Scientist: Which surface of the target, bacterial glyoxylate carboligase, does this 78-residue minibinder cover?

The target sequence is: MARMRAIEAAVEILKKEGISVAFGVPGAAINPLYAAMKKSGGIDHILARHVEGASHMAEGYTRSQNGNIGVCIGTSGPAGTDMITGLYSASADSIPILCITGQAPVGKLHKEDFQAVDIEAIATPVTKMARTILEAGQLPGIFQKAFWEMRSGRPGPVLLDLPFDVQMTEIEFDIDLYQPLIPCNLRQHGPRPYAH

The starting binder is: MNETYKKYFESKEEAMEFLATFYADFIEQVRYAEKNPTARGIQEAEDMFSEAKMFMDYFGVPLKDVIAAYEEMEEAAQ

In silico complex, binder last:
């Protein structure tokens, strides 16, 4: 077991689940994810000007090759409502995309210093799974379940909401012990890939 | 700066760089919105500042200090 920030574990999980590209919008609450991706390498980030655009890019990436899952990254706040439109579109077409949002620190979620958007509640009706991760130690298992949800049964989108302090909290994690529940190269109902 | 930064950063300087990056993102959006004035672009800038302000308050750092750190960052990047 190694100690690392929970968001660093998330990046290792993303890579082991087959993610090599993500589309997104930078911002304060999601900056730890961007820093972790830069430090670890292996995931190319493609800048979008707004989250709706990033969600369309993610959907297109999923459609481009069997086994792909597009990743859409956004920060906290009302700008995240653009993500809901993309999630609805993906859900309607059974397209797995993973949306990751930054969120205010858990301690700030309870009161008046910043009016956090409850993106979990908003996204739940348009996803297979929407979750704000409130404890850093739960992050690896929740990411594992998210990839299971996106790939199993009728495929569909997932949203994971990551409070800043959860991202930055150290956990014990060993990527060699992590195992995808569905291997990323076994897509049961995805479109046929083109040669590239 | 209050003691909250110690939970996440090795130094106050690292925390200030983190905050200055948010201010830089906000300034980039303001410049974009000035060239392409739309309600969405303006709202995006306001939302980015609101998020940055929340983190300034979380770490106990006044805006003037973040602006100064941003200006040092910009000079070092030249």
């Amino acid at each position: 077991m190694a100690r690392m920030r929970a968001i660093e574990a998330a990046v290792e999980i993303l890579k082991k689940e087959g993610i090599s590209v993500a589309f997104g919008v930078p911002g304060a609450a999601i900056n730890p994810l961007y820093a972790a991706m830069k430090k670890s390498g292996g995931i190319d980030h493609i800048l979008a000007r707004h989250v709706e655009g990033a969600s369309h890019m993610a959907e297109g990436y999923t459609r481009s090759q069997n086994g792909n899952i597009g990743v859409c990254i956004g920060t906290s706040g009302p700008a995240g409502t653009d993500m809901i439109t993309g999630l609805y579109s993906a859900s309607a077409d059974s397209i797995p995309i993973l949306c990751i949002t930054g969120q205010a620190p858990v301690g700030k979620l309870h009161k008046e210093d910043f009016q956090a958007v409850d993106i979990e509640a908003i996204a739940t009706p348009v996803t297979k799974m929407a979750r704000t991760i409130l404890e850093a130690g739960q992050l690896p298992g929740i990411f594992q379940k998210a990839f299971w949800e996106m790939r199993s049964g009728r495929p569909g989108p997932v949203l994971l909401d990551l409070p800043f302090d959860v991202q930055m909290t150290e956990i014990e994690f060993d990527i060699d012990l992590y195992q995808p529940l569905i291997p990323c190269n076994l897509r049961q109902h995805g479109p046929r890939p083109y040669a590239h | 700066m209050n003691e909250t930064y110690k939970k996440y950063f090795e130094s106050k300087e690292e925390a200030m760089e983190f905050l200055a990056t948010f201010y830089a993102d906000f300034i980039e959006q303001v410049r974009y919105a000035e060239k392409n004035p739309t309600a969405r672009g303006i709202q995006e800038a306001e939302d980015m500042f609101s998020e940055a302000k929340m983190f300034m308050d979380y770490f106990g750092v006044p805006l003037k200090d973040v602006i100064a750190a941003y200006e040092e960052m910009e000079e070092a990047a030249q």

Colleague: It covers a patch of loops and helices that mixes nonpolar and charged side chains. Every structure and binding outcome here is a computed prediction, not a measurement.

Scientist: Each step edits the best design so far. Does changing the binder's Tyr8 to Arg weaken the interaction?

Colleague: Yes, it is predicted to weaken it. Tyr8, in the first helix, rests against the target's Phe164, Asp165 and Met168 and makes a backbone hydrogen bond to its Arg5. With arginine, the binder has no reliable placement. A charged chain may replace the ring poorly.

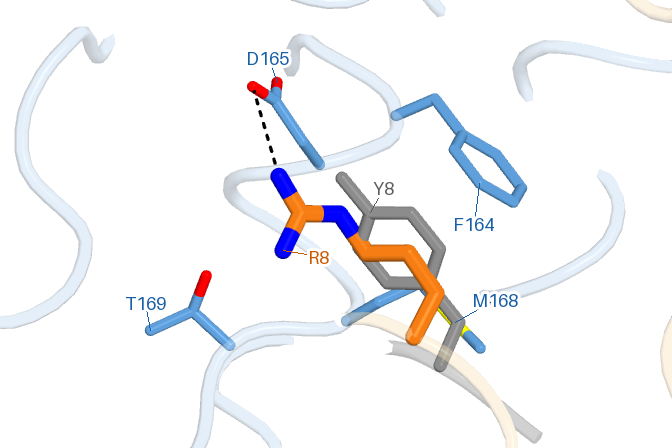
Binder Tyr8 to Arg is shown near target Phe164, Asp165 and Met168, with the old side chain gray, the new one orange and target residues blue. Here and below, any dashes link polar atoms that lie close in one sampled model; the text counts only contacts that most of the models share.

Scientist: What happens to binding in the Phe9 to Asn variant?

Colleague: Predicted binding drops sharply. Phe9 reaches from a loop to the target's Met168, and with asparagine the whole pose becomes uncertain. A small amide probably cannot supply that nonpolar contact.

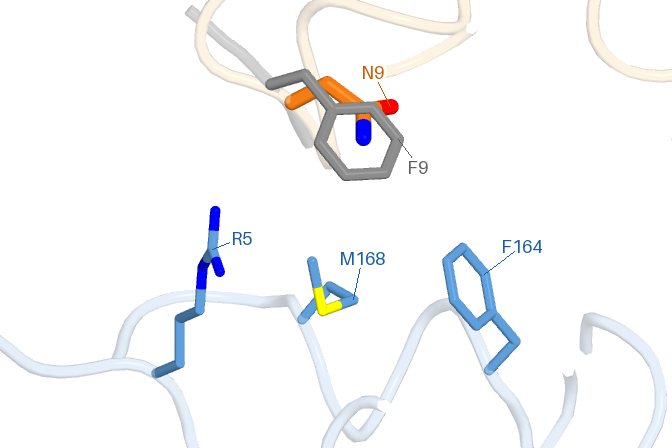
Binder Phe9 to Asn is shown with target Arg5, Phe164 and Met168.

Scientist: What is the net effect of Phe9 to Tyr together with Asp25 to Leu?

Colleague: A large loss in predicted binding. Beforehand, Phe9 meets target Met168, while Asp25, in the second helix, grazes target Pro26 and Gly27. Afterwards there is no dependable pose, and either edit could be responsible.

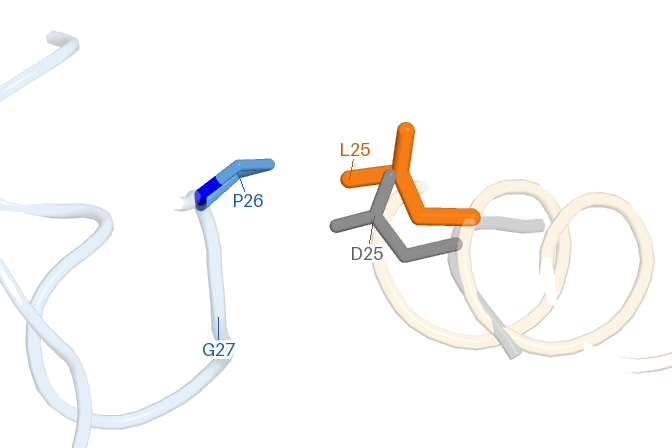
Binder Asp25 to Leu is overlaid on the earlier pose beside target Pro26 and Gly27.

Scientist: Does Arg40 to Ile with Tyr58 to Glu make a weaker binder?

Colleague: No, predicted binding is about unchanged. In the third helix, position 40 trades salt bridges with target Glu52 and Asp82 for contact with target His50. Position 58 trades packing against target Pro105 and Lys108 for a salt bridge to that lysine. Gains and losses may cancel, and neither edit is kept.

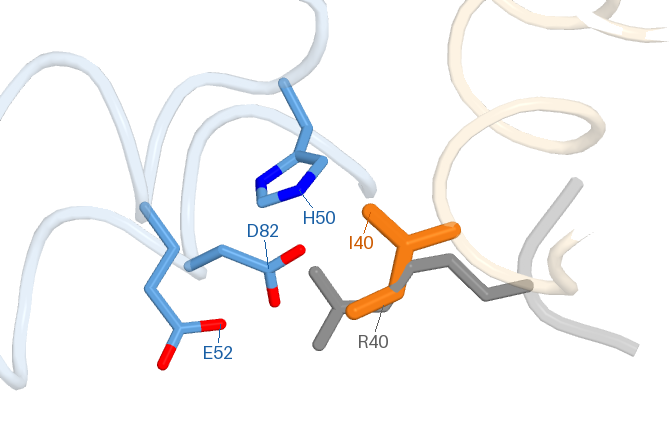
Binder Arg40 to Ile is shown with target His50, Glu52 and Asp82.

Scientist: How would you describe the impact of Tyr8 to Trp?

Colleague: Negligible, by prediction. Tryptophan keeps tyrosine's contacts, including the backbone bond to target Arg5, which suggests another aromatic ring can do the same job. Tyr8 stays.

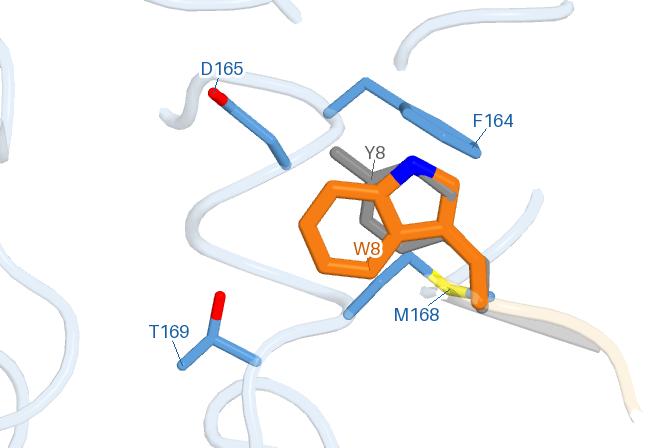
Binder Tyr8 to Trp is shown with target Phe164, Asp165 and Met168.

Scientist: Does Tyr8 to Ile with Ser50 to Leu weaken the interaction?

Colleague: Yes, the modelled interaction weakens. Isoleucine still meets target Phe164 and Met168 but loses target Asp165 and the bond to Arg5. Binder position 50, in the third helix, makes no lasting contact either way. Losing the ring is a plausible cause, though this step doesn't separate the edits.

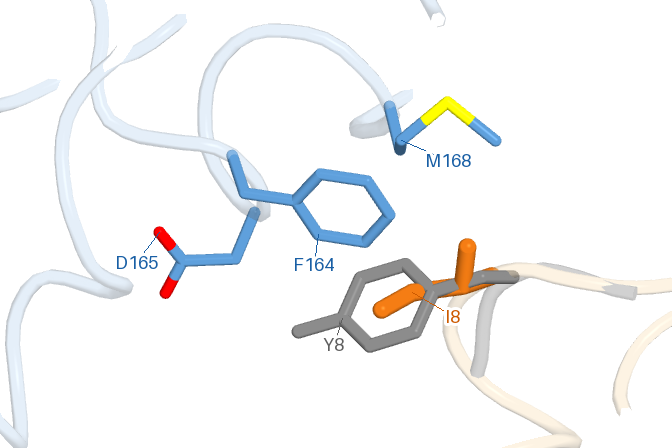
Binder Tyr8 to Ile is shown with target Phe164, Asp165 and Met168.

Scientist: What happens to binding with Glu28 to Asp?

Colleague: It is predicted to go up. Glu28, in the second helix, has no steady partner on the target, whereas aspartate forms a salt bridge with target Arg49. The shorter chain may position the same charge better. Binder Glu44 also gains contact with target Val25. This becomes the best design so far.

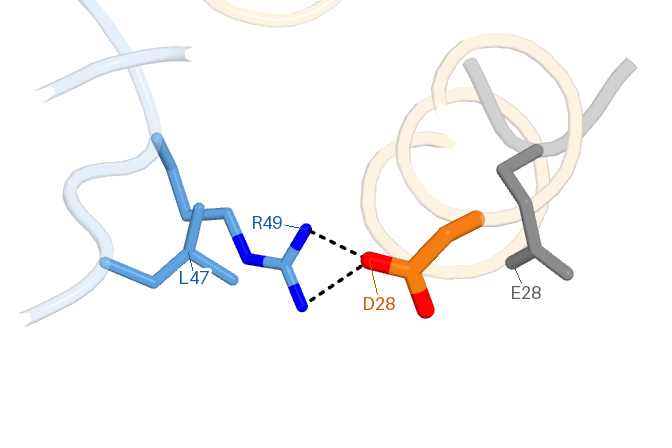
Binder Glu28 to Asp is shown with target Leu47 and Arg49.

Scientist: What is the net effect of adding Gln29 to Tyr and Tyr32 to Thr?

Colleague: A predicted net loss. Both second-helix positions engage target Arg49. Tyr29 keeps glutamine's hydrogen bond to its backbone but not the one to its side chain, and Thr32 loses the packing that Tyr32 supplies. The salt bridge from binder Asp28 goes too, so the pair seems to loosen the whole hold on that arginine.

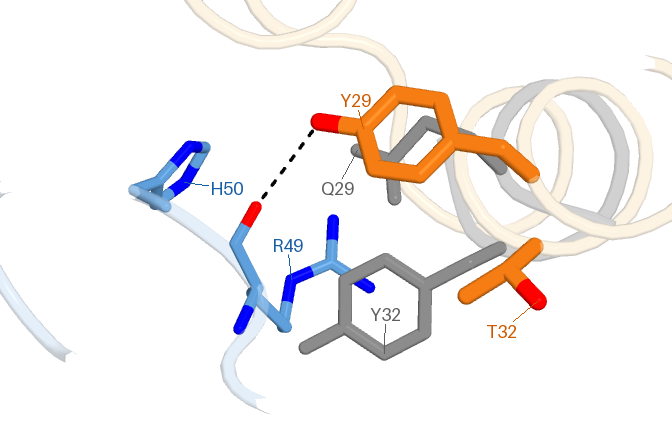
Binder Gln29 to Tyr and Tyr32 to Thr are shown with target Arg49 and His50.

Scientist: Does Glu10 to Tyr with Gly41 to Asp make a weaker binder?

Colleague: No, a stronger one is predicted. Loop residue Glu10 has no stable target contact, but tyrosine lies against target Arg5 and Glu170 and hydrogen-bonds to the latter. Position 41, in the third helix, only brushes target Arg49, and as aspartate His50 too. The tyrosine's contacts are suggestive, but its share isn't isolated. Both edits carry forward.

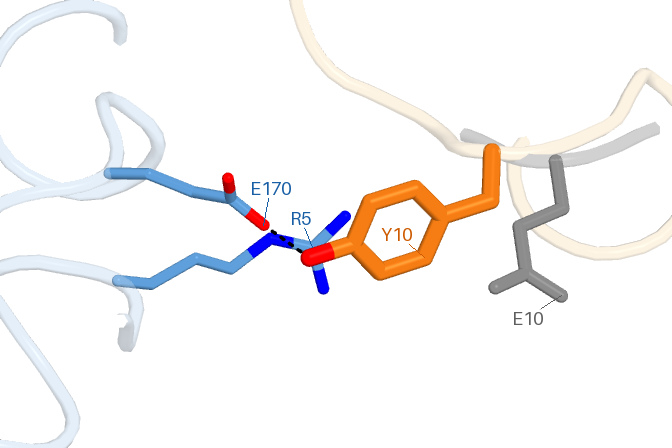
Binder Glu10 to Tyr is shown with target Arg5 and Glu170.

Scientist: How would you describe the impact of Met54 to Glu?

Colleague: Strongly negative, in the prediction. Met54, in the third helix, leans on target Phe114 and Gln115, and the variant has no trustworthy pose. A charge beside that ring may be costly in this particular design.

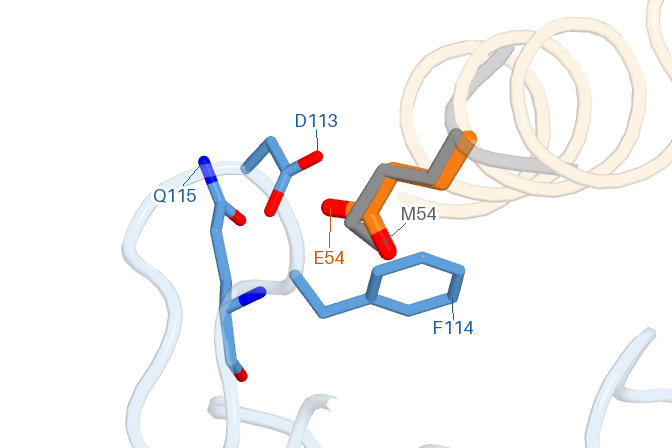
Binder Met54 to Glu is overlaid on the earlier pose beside target Asp113, Phe114 and Gln115.

Scientist: Does Arg40 to Lys with Glu51 to Asp weaken the interaction?

Colleague: Yes, it is predicted to weaken it greatly. Lysine keeps arginine's contacts with target His50 and Glu52 but loses the salt bridge to Asp82. Glu51, in the third helix, hydrogen-bonds to the backbone of target Ala28 and Ala29, whereas aspartate hardly reaches the target. It may be too short for those bonds, though the lysine could contribute to the loss.

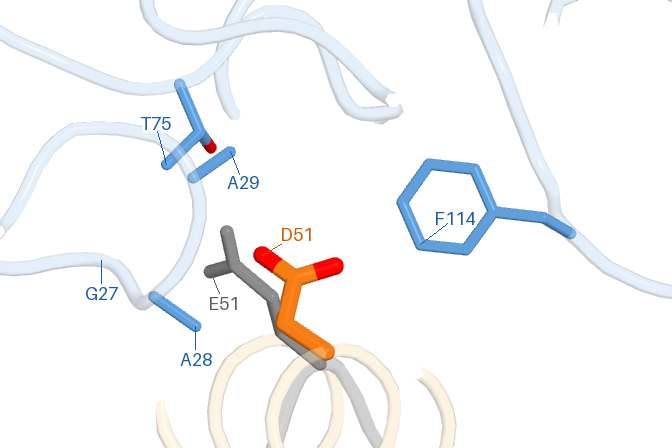
Binder Glu51 to Asp is shown with target Gly27, Ala28, Ala29 and Thr75.

Scientist: What happens to binding in the Phe22 to Ser variant?

Colleague: It is expected to rise. Phe22, in the second helix, covers target Pro26, Gly27 and Ala28. Serine retains only the alanine contact but adds a hydrogen bond to target Asn31, so a small polar group may fit better than a bulky ring. The edit joins the best design so far.

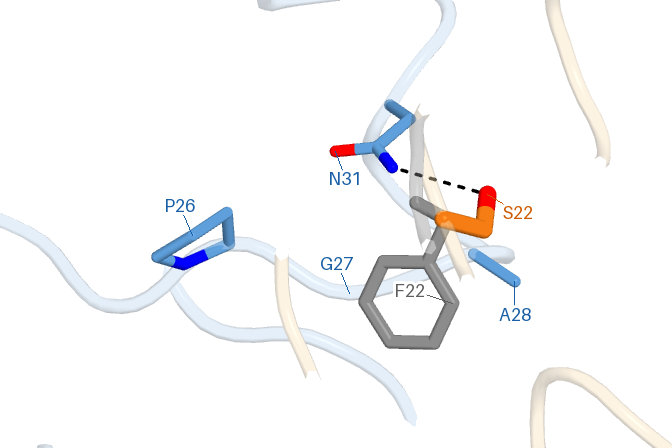
Binder Phe22 to Ser is shown with target Pro26, Gly27, Ala28 and Asn31.

Scientist: What is the net effect of Phe59 to Leu?

Colleague: Essentially none is predicted. Phe59, in the third helix, touches target Phe164, while leucine makes no consistent contact, so that interaction looks dispensable. Phe59 remains.

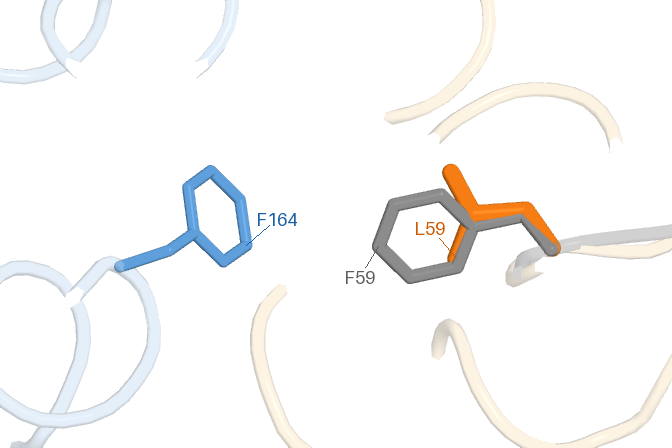
Binder Phe59 to Leu is shown with target Phe164.

Scientist: Does Tyr10 to Asn with Thr21 to Asn make a weaker binder?

Colleague: No, computed binding is about the same. Asn10 loses the hydrogen bond to target Glu170 and only skims target Arg5. Position 21, in the second helix, grazes target Asn31 either way. The contacts don't explain this tolerance, which cautions against crediting Tyr10 alone for the earlier gain. Neither edit is kept.

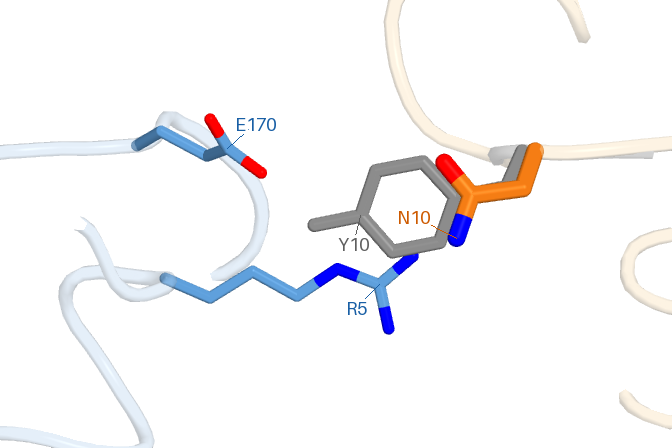
Binder Tyr10 to Asn is shown with target Arg5 and Glu170.

Scientist: How would you describe the impact of Met54 to Glu on the present design?

Colleague: This time the predicted impact is negligible. Methionine here contacts target Asp113 and Phe114, while glutamate meets target Phe114 and Gln115 and hydrogen-bonds to the latter's backbone. Only Phe22 to Ser distinguishes this from the earlier attempt, so it may let the binder settle in a way that accommodates the charge. Met54 stays.

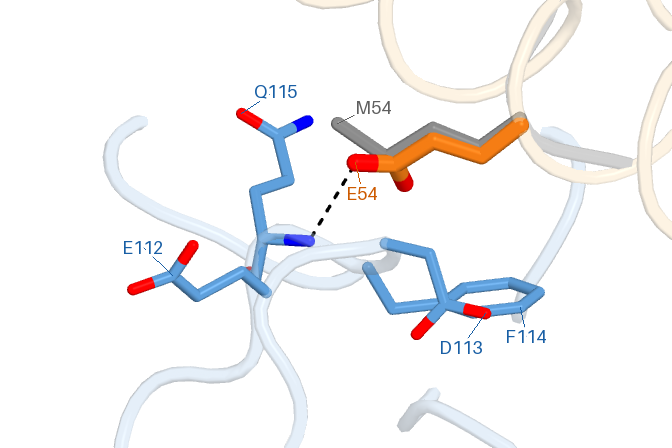
Binder Met54 to Glu is shown with target Asp113, Phe114 and Gln115.

Scientist: Does Arg40 to Thr weaken the interaction?

Colleague: No, the modelled interaction is essentially unaffected. Threonine stays against target His50 and gives up the salt bridge to target Glu52, suggesting that bridge adds little. The edit is not kept.

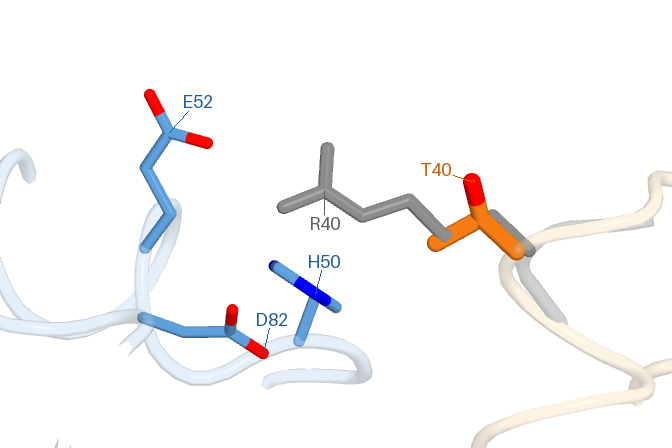
Binder Arg40 to Thr is shown with target His50, Glu52 and Asp82.

Scientist: Which design is best overall?

Colleague: The one carrying Glu10 to Tyr, Phe22 to Ser, Glu28 to Asp and Gly41 to Asp. It is predicted to bind far better than the start, with a confidently modelled interface.

Its sequence is: MNETYKKYFYSKEEAMEFLATSYADFIDQVRYAEKNPTARDIQEAEDMFSEAKMFMDYFGVPLKDVIAAYEEMEEAAQ

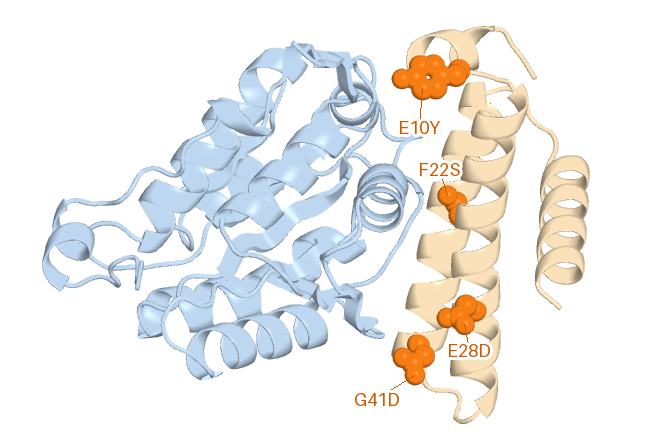
The whole complex shows the target in pale blue and the binder in pale orange, with side chains that differ from the start as orange spheres.

Scientist: What does this target want from a binder?

Colleague: The predictions favor an aromatic ring at binder position 8 and phenylalanine at 9, against target Phe164 and Met168. Around target Arg49, they favor binder Asp28, Gln29 and Tyr32, which supply a salt bridge, a hydrogen bond and packing. They also favor a small polar residue at binder position 22, beside target Asn31, and apparently glutamate's reach at 51, toward the backbone of target Ala28 and Ala29.

Binder positions 10, 40, 58 and 59 look more tolerant. The edits to avoid are those that remove the rings at 8 or 9, disturb the group around target Arg49 or, probably, shorten Glu51. A negative charge at 54 calls for caution, because its predicted cost depends on the rest of the binder.